Q: A phenylalanine sits in a loop of this target, between a methionine and a glycine. The protein is a TfoX N-terminal domain-containing protein from Helicobacter, and the binder is a nanobody.

Target: MATSKEYKDYVLEQLQECAAGLSEGSNGRLESYTFSARKMFGEYCVYIQDSTSMQKPKALFLLCDECVFLKQYVCLDSLLEHCQKGKPYPGAKEWWIIDIDSKELLQEIITNLAPILCAKNAL

Starting nanobody: QWQLVESGGGLVQAGGSLRLSCTASGFTVSDAITGWYRQTAGNEREWVAFIRPGGEKKYADSVKGRFTISRDNAKNTVYLQMNSLKPEDTAVYYCAADSFEEMRESWGQGTPVTVSS

How are swaps in the nanobody judged?

A: Every effect on binding described here comes from a calculation on a computed structure, with nothing measured in a laboratory. Each step is compared with the best design so far, initially the starting nanobody, which has no reliable predicted placement. Numbering is sequential, without an antibody scheme.

Q: What comes of arginine 52 to phenylalanine in CDR2, with methionine 103 to glutamine in CDR3?

A: The pair is predicted to be neutral and is not kept. Phe52 lies against the target's Tyr89 and Pro90, and Gln103 against its Ala59, but these contacts bring no clear advantage.

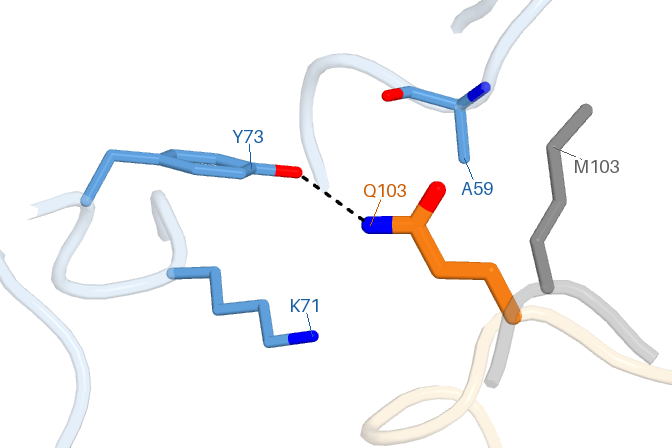
Methionine 103 to glutamine near target Ala59, Lys71 and Tyr73, with the old binder overlaid on the new pose, the old side chain gray, the new orange and target residues blue. The close-ups each come from a single predicted structure, whose polar contacts are dashed; some don't hold up in repeat predictions, and the text doesn't count them.

Q: And glycine 35 to tyrosine in CDR1, with aspartate 98 to glutamate and phenylalanine 100 to tyrosine in CDR3?

A: This ranks worse and is dropped. Neither version has a dependable placement, so contacts cannot explain why.

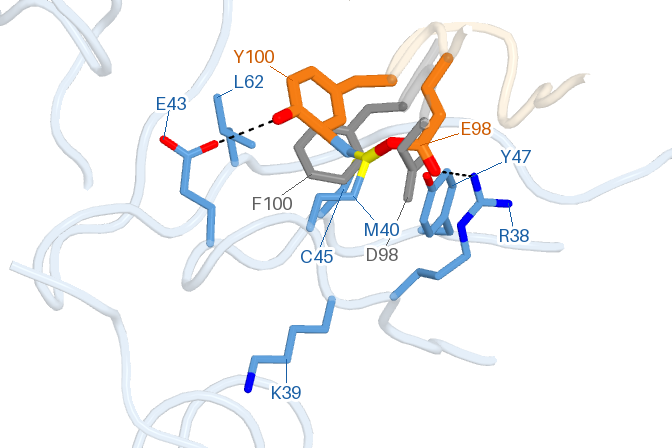
Phenylalanine 100 to tyrosine and aspartate 98 to glutamate, near target Arg38, Met40 and Cys45.

Q: What about lysine 58 to arginine in CDR2, aspartate 98 to valine and phenylalanine 100 to tryptophan?

A: This outperforms the start in silico and becomes the best design so far. A defined pose appears, with Val98 against target Met40 and Phe41, and Trp100 against target Met40, Cys45 and Leu62. Arg58 only grazes target Met1. Nonpolar side chains plausibly suit this greasy patch, though no swap is isolated.

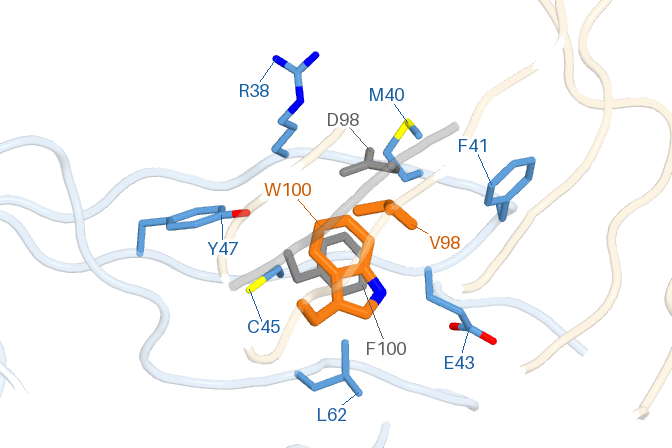
Phenylalanine 100 to tryptophan and aspartate 98 to valine, near target Met40, Phe41, Cys45 and Leu62.

Q: How does glutamate 105 to aspartate in CDR3 fare?

A: Predicted affinity is about the same, so Glu105 stays. Either acid forms a salt bridge with target Arg38, apparently regardless of length.

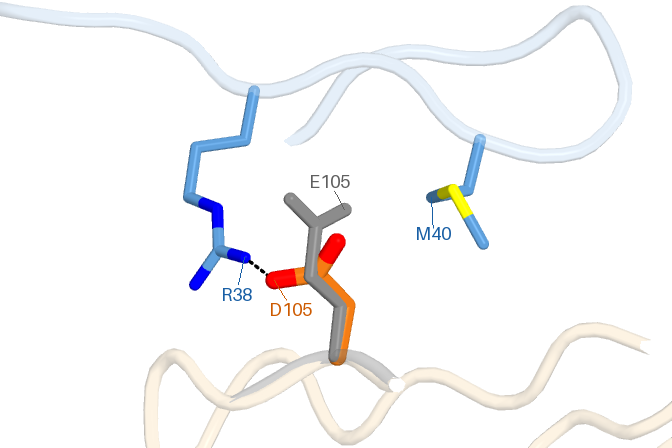
Glutamate 105 to aspartate beside target Arg38 and Met40, with the old binder overlaid on the new pose.

Q: And methionine 103 to aspartate?

A: Predicted binding is stronger, and the swap is kept. Met103 rests on target Tyr47, Pro57 and Lys58, whereas Asp103 merely brushes target Ala59 and Lys71, which hardly explains the gain. The benefit may be indirect: the binder's Ile33 and Trp100 now reach target Tyr89, and its Ala96 meets target Phe41.

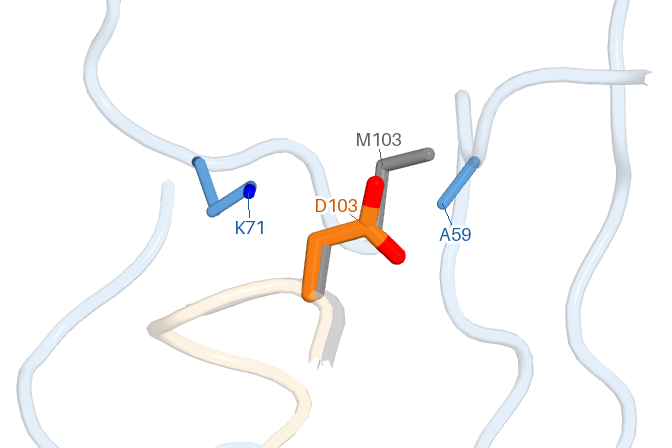
Methionine 103 to aspartate near target Ala59 and Lys71, with the old binder overlaid on the new pose.

Q: What of arginine 52 to threonine and lysine 57 to proline, both in CDR2?

A: The pair ranks better and carries forward. Arg52's salt bridge to target Glu43 and contact with target Tyr89 give way to Thr52 resting on target Pro90. Position 57 makes no lasting contact either way. The binder's Gly54 gains a backbone-to-backbone hydrogen bond with that proline, Pro53 meets target Gly91 and Trp47 meets target Phe41, although Glu101 loses a hydrogen bond to target Trp95. Together the swaps may let CDR2 settle closer.

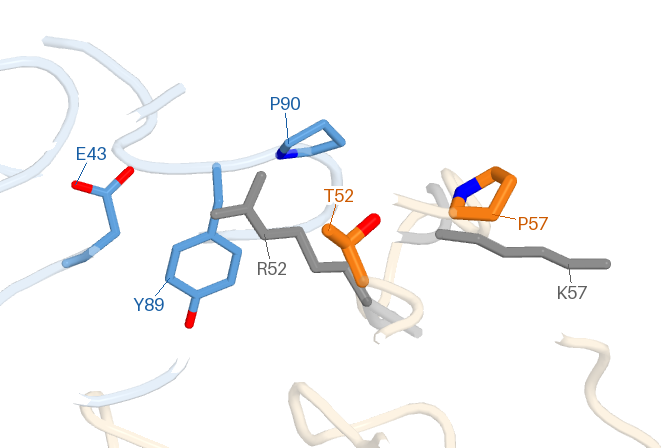
Arginine 52 to threonine and lysine 57 to proline, with target Glu43, Tyr89 and Pro90.

Q: In CDR3, what about alanine 96 to tryptophan with glutamate 101 to tryptophan?

A: Predicted affinity is far lower, and both are discarded. The variant has no trustworthy pose. Beforehand, Ala96 skims target Met40 and Phe41, while Glu101 hydrogen-bonds with target Lys71 and Lys93 and leans on target Trp95. Two bulky rings may not fit.

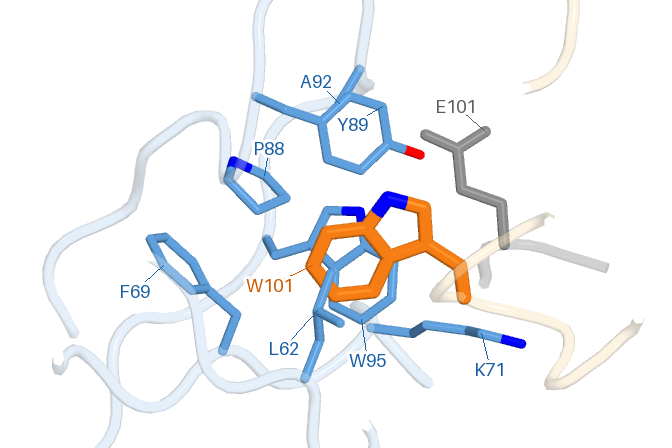
Glutamate 101 to tryptophan near target Lys71, Tyr89 and Trp95, with the variant overlaid on the earlier pose.

Q: And proline 53 to leucine, glycine 54 to phenylalanine and alanine 97 to leucine?

A: The trio is predicted to be strongly deleterious and is dropped. Placement becomes uncertain. In the parent's CDR2, Pro53 and Gly54 fit against the target loop from Tyr89 to Gly91, while Ala97 in CDR3 grazes target Met40. Replacing proline and glycine could reshape the binder's turn, though added bulk at any of the three could contribute.

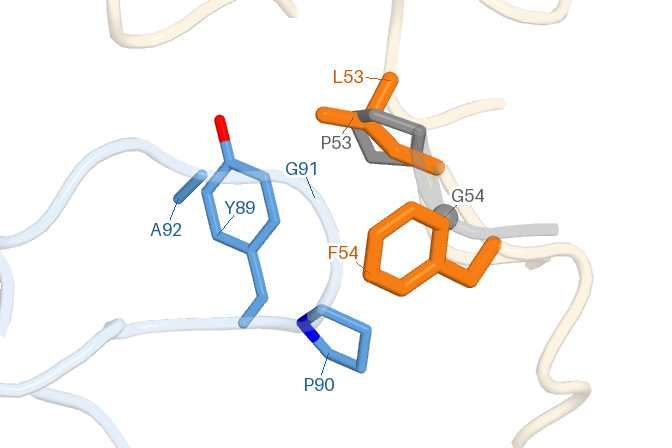
Proline 53 to leucine and glycine 54 to phenylalanine, beside target Tyr89, Pro90 and Gly91.

Q: What follows from threonine 52 to isoleucine, alanine 96 to methionine and aspartate 103 to glutamine?

A: It underperforms badly in silico, so none stays. The parent has Thr52 on target Pro90 and only light contacts at 96 and 103, while the variant cannot be placed reliably. All three side chains grow, so crowding is possible, but the cause is unresolved.

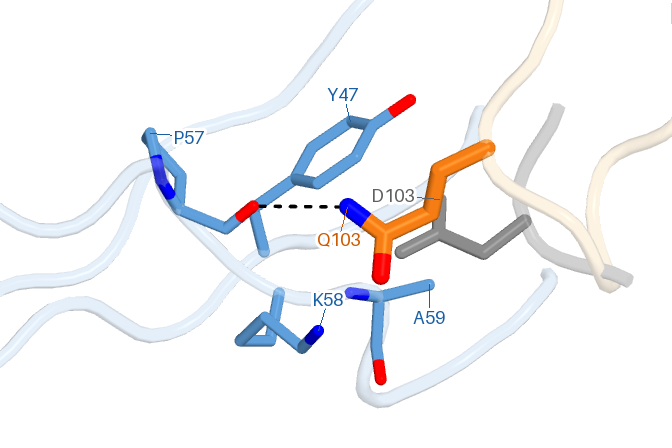
Aspartate 103 to glutamine near target Tyr47, Pro57, Lys58 and Ala59.

Q: How about phenylalanine 50 to valine in CDR2, with aspartate 103 to phenylalanine?

A: That ranks far worse and is set aside. Val50 still meets target Phe41, and Phe103 replaces glancing contacts with packing against target Cys45, Ala59, Lys71 and Trp95. Arg58 even gains a salt bridge to target Glu43. However, Trp100 loses its backbone hydrogen bond to target Lys71, and Glu105 leaves target Met40. New contacts apparently need not mean a better fit.

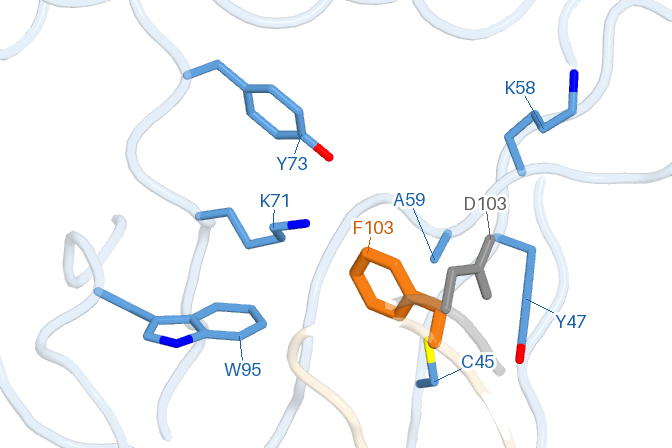
Aspartate 103 to phenylalanine among target Cys45, Ala59, Lys71 and Trp95.

Q: And arginine 58 to isoleucine with glutamate 101 to aspartate?

A: Predicted binding is much weaker, and neither is kept. No convincing pose remains. Arg58 has no steady target partner beforehand, which suggests that the shorter acid may miss Glu101's hydrogen bond to the backbone of target Lys93. The two effects cannot be separated, though.

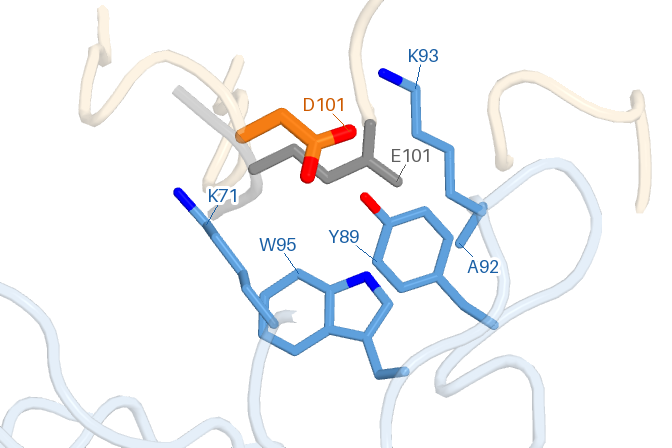
Glutamate 101 to aspartate near target Lys71, Lys93 and Trp95.

Q: What about glutamate 102 to isoleucine with glutamate 105 to aspartate, in CDR3?

A: The combination is predicted to be beneficial, and both carry forward. Position 102 still brushes target Lys71, and 105 still engages target Arg38 and Met40. The changes lie nearby: Asp103 gains a salt bridge to target Arg38 and a hydrogen bond to target Tyr47, and Trp100 now lies against that arginine. Trp100's backbone bond to target Lys71 and Glu101's contact with target Trp95 disappear. Asp105 alone is neutral in the earlier design, so Ile102 or the new context may matter.

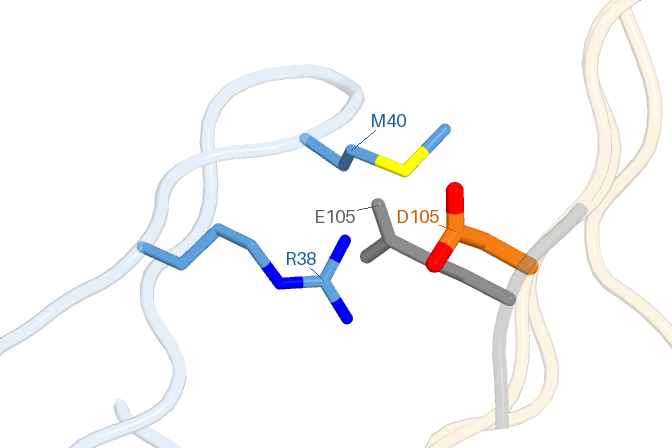
Glutamate 105 to aspartate beside target Arg38 and Met40.

Q: And aspartate 103 to valine?

A: Predicted affinity is much lower, so Asp103 stays. Valine still touches target Tyr47 and Ala59 but can form neither the salt bridge nor the hydrogen bond, suggesting that these polar links matter. Ala96 also loses target Phe41, and Trp100 loses target Arg38.

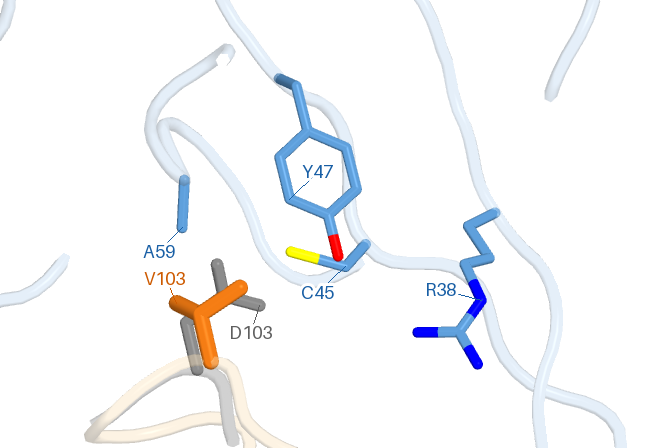
Aspartate 103 to valine near target Arg38, Tyr47 and Ala59.

Q: How does glutamate 56 to tyrosine in CDR2 do?

A: It underperforms by a wide margin in silico and is rejected. Both residues rest on target Pro90, so the local contact explains little. Pro53, Ala96 and Trp100 lose their contacts with target Gly91, Phe41 and Arg38 respectively, perhaps because the whole binder shifts.

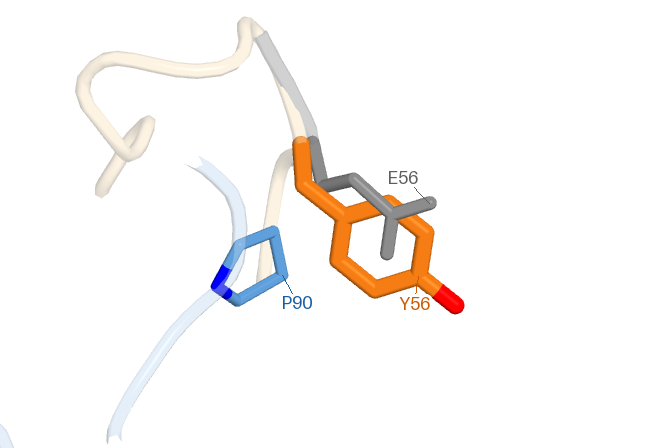
Glutamate 56 to tyrosine beside target Pro90.

Q: What of threonine 52 to serine?

A: The ranking hardly moves, and Thr52 remains. Serine still sits against target Pro90 but lacks threonine's hydrogen bond to its backbone, so that bond seems dispensable.

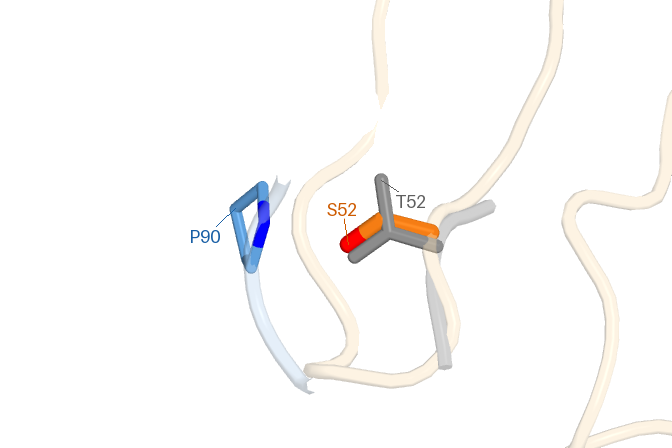
Threonine 52 to serine beside target Pro90.

Q: And glycine 35 to asparagine with alanine 97 to glycine?

A: These are predicted to be highly deleterious together and are dropped. The pose becomes unreliable, although Gly35 and Ala97 only skim target Phe41 and Met40 respectively. Crowding at 35 or a looser backbone at 97 could be responsible.

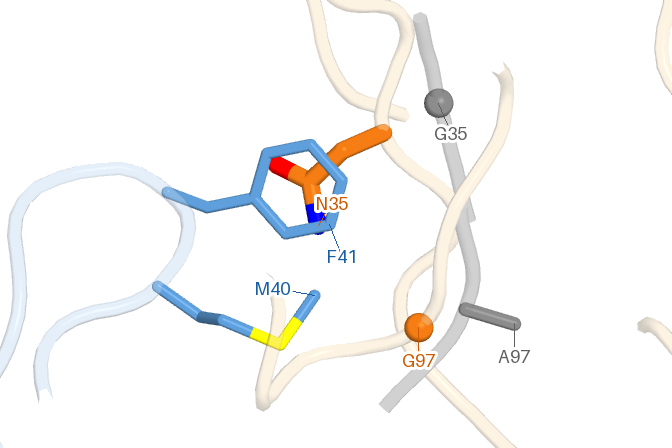
Glycine 35 to asparagine and alanine 97 to glycine near target Met40 and Phe41, with the variant overlaid on the earlier pose.

Q: What about proline 53 to isoleucine with aspartate 103 to glycine?

A: Predicted binding is far weaker, and neither is adopted. Ile53 keeps target Tyr89 but loses target Gly91, while Gly103 gives up the bonds to target Arg38 and Tyr47. Thr52's packing and Gly54's backbone bond with target Pro90 also go, as does Ala96's contact with target Phe41. Both binder loops appear to suffer.

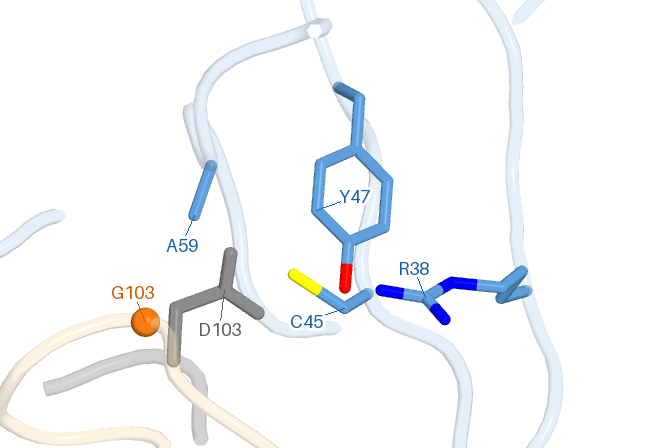
Aspartate 103 to glycine near target Arg38, Tyr47 and Ala59.

Q: Which design comes out best overall?

A: The one carrying Thr52, Pro57, Arg58, Val98, Trp100, Ile102, Asp103 and Asp105. It ranks far better than the start and has a confidently predicted interface.

Its sequence: QWQLVESGGGLVQAGGSLRLSCTASGFTVSDAITGWYRQTAGNEREWVAFITPGGEPRYADSVKGRFTISRDNAKNTVYLQMNSLKPEDTAVYYCAAVSWEIDRDSWGQGTPVTVSS

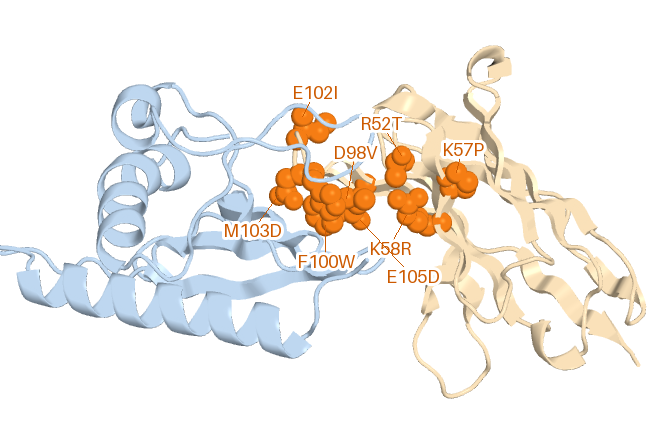
The whole final complex, with the target pale blue, the binder pale orange and side chains that differ from the start as orange spheres.

Q: So what does this target want from a binder?

A: The predictions favor a nonpolar cradle for the target's loop phenylalanine, Phe41, built from binder Ile33, Phe50, Ala96 and Val98 with framework Tyr37 and Trp47. Tyr37 also hydrogen-bonds to its backbone. Alongside, the large ring of Trp100 covers target Met40, Cys45 and Leu62, and binder Trp107 joins it on that methionine.

They also favor acids at binder positions 103 and 105 facing target Arg38, with aspartate preferred at 103, and retaining Glu101 by target Lys71 and Lys93. Against the target's Pro90 loop, they favor a small hydroxyl-bearing residue at 52, followed by Pro53 and Gly54.

The clearest things to avoid are valine at 103 and tyrosine at 56, each predicted to weaken binding greatly on its own. Larger residues at 35, 53, 54 and 96 also look unfavorable, though that evidence comes only from combined swaps.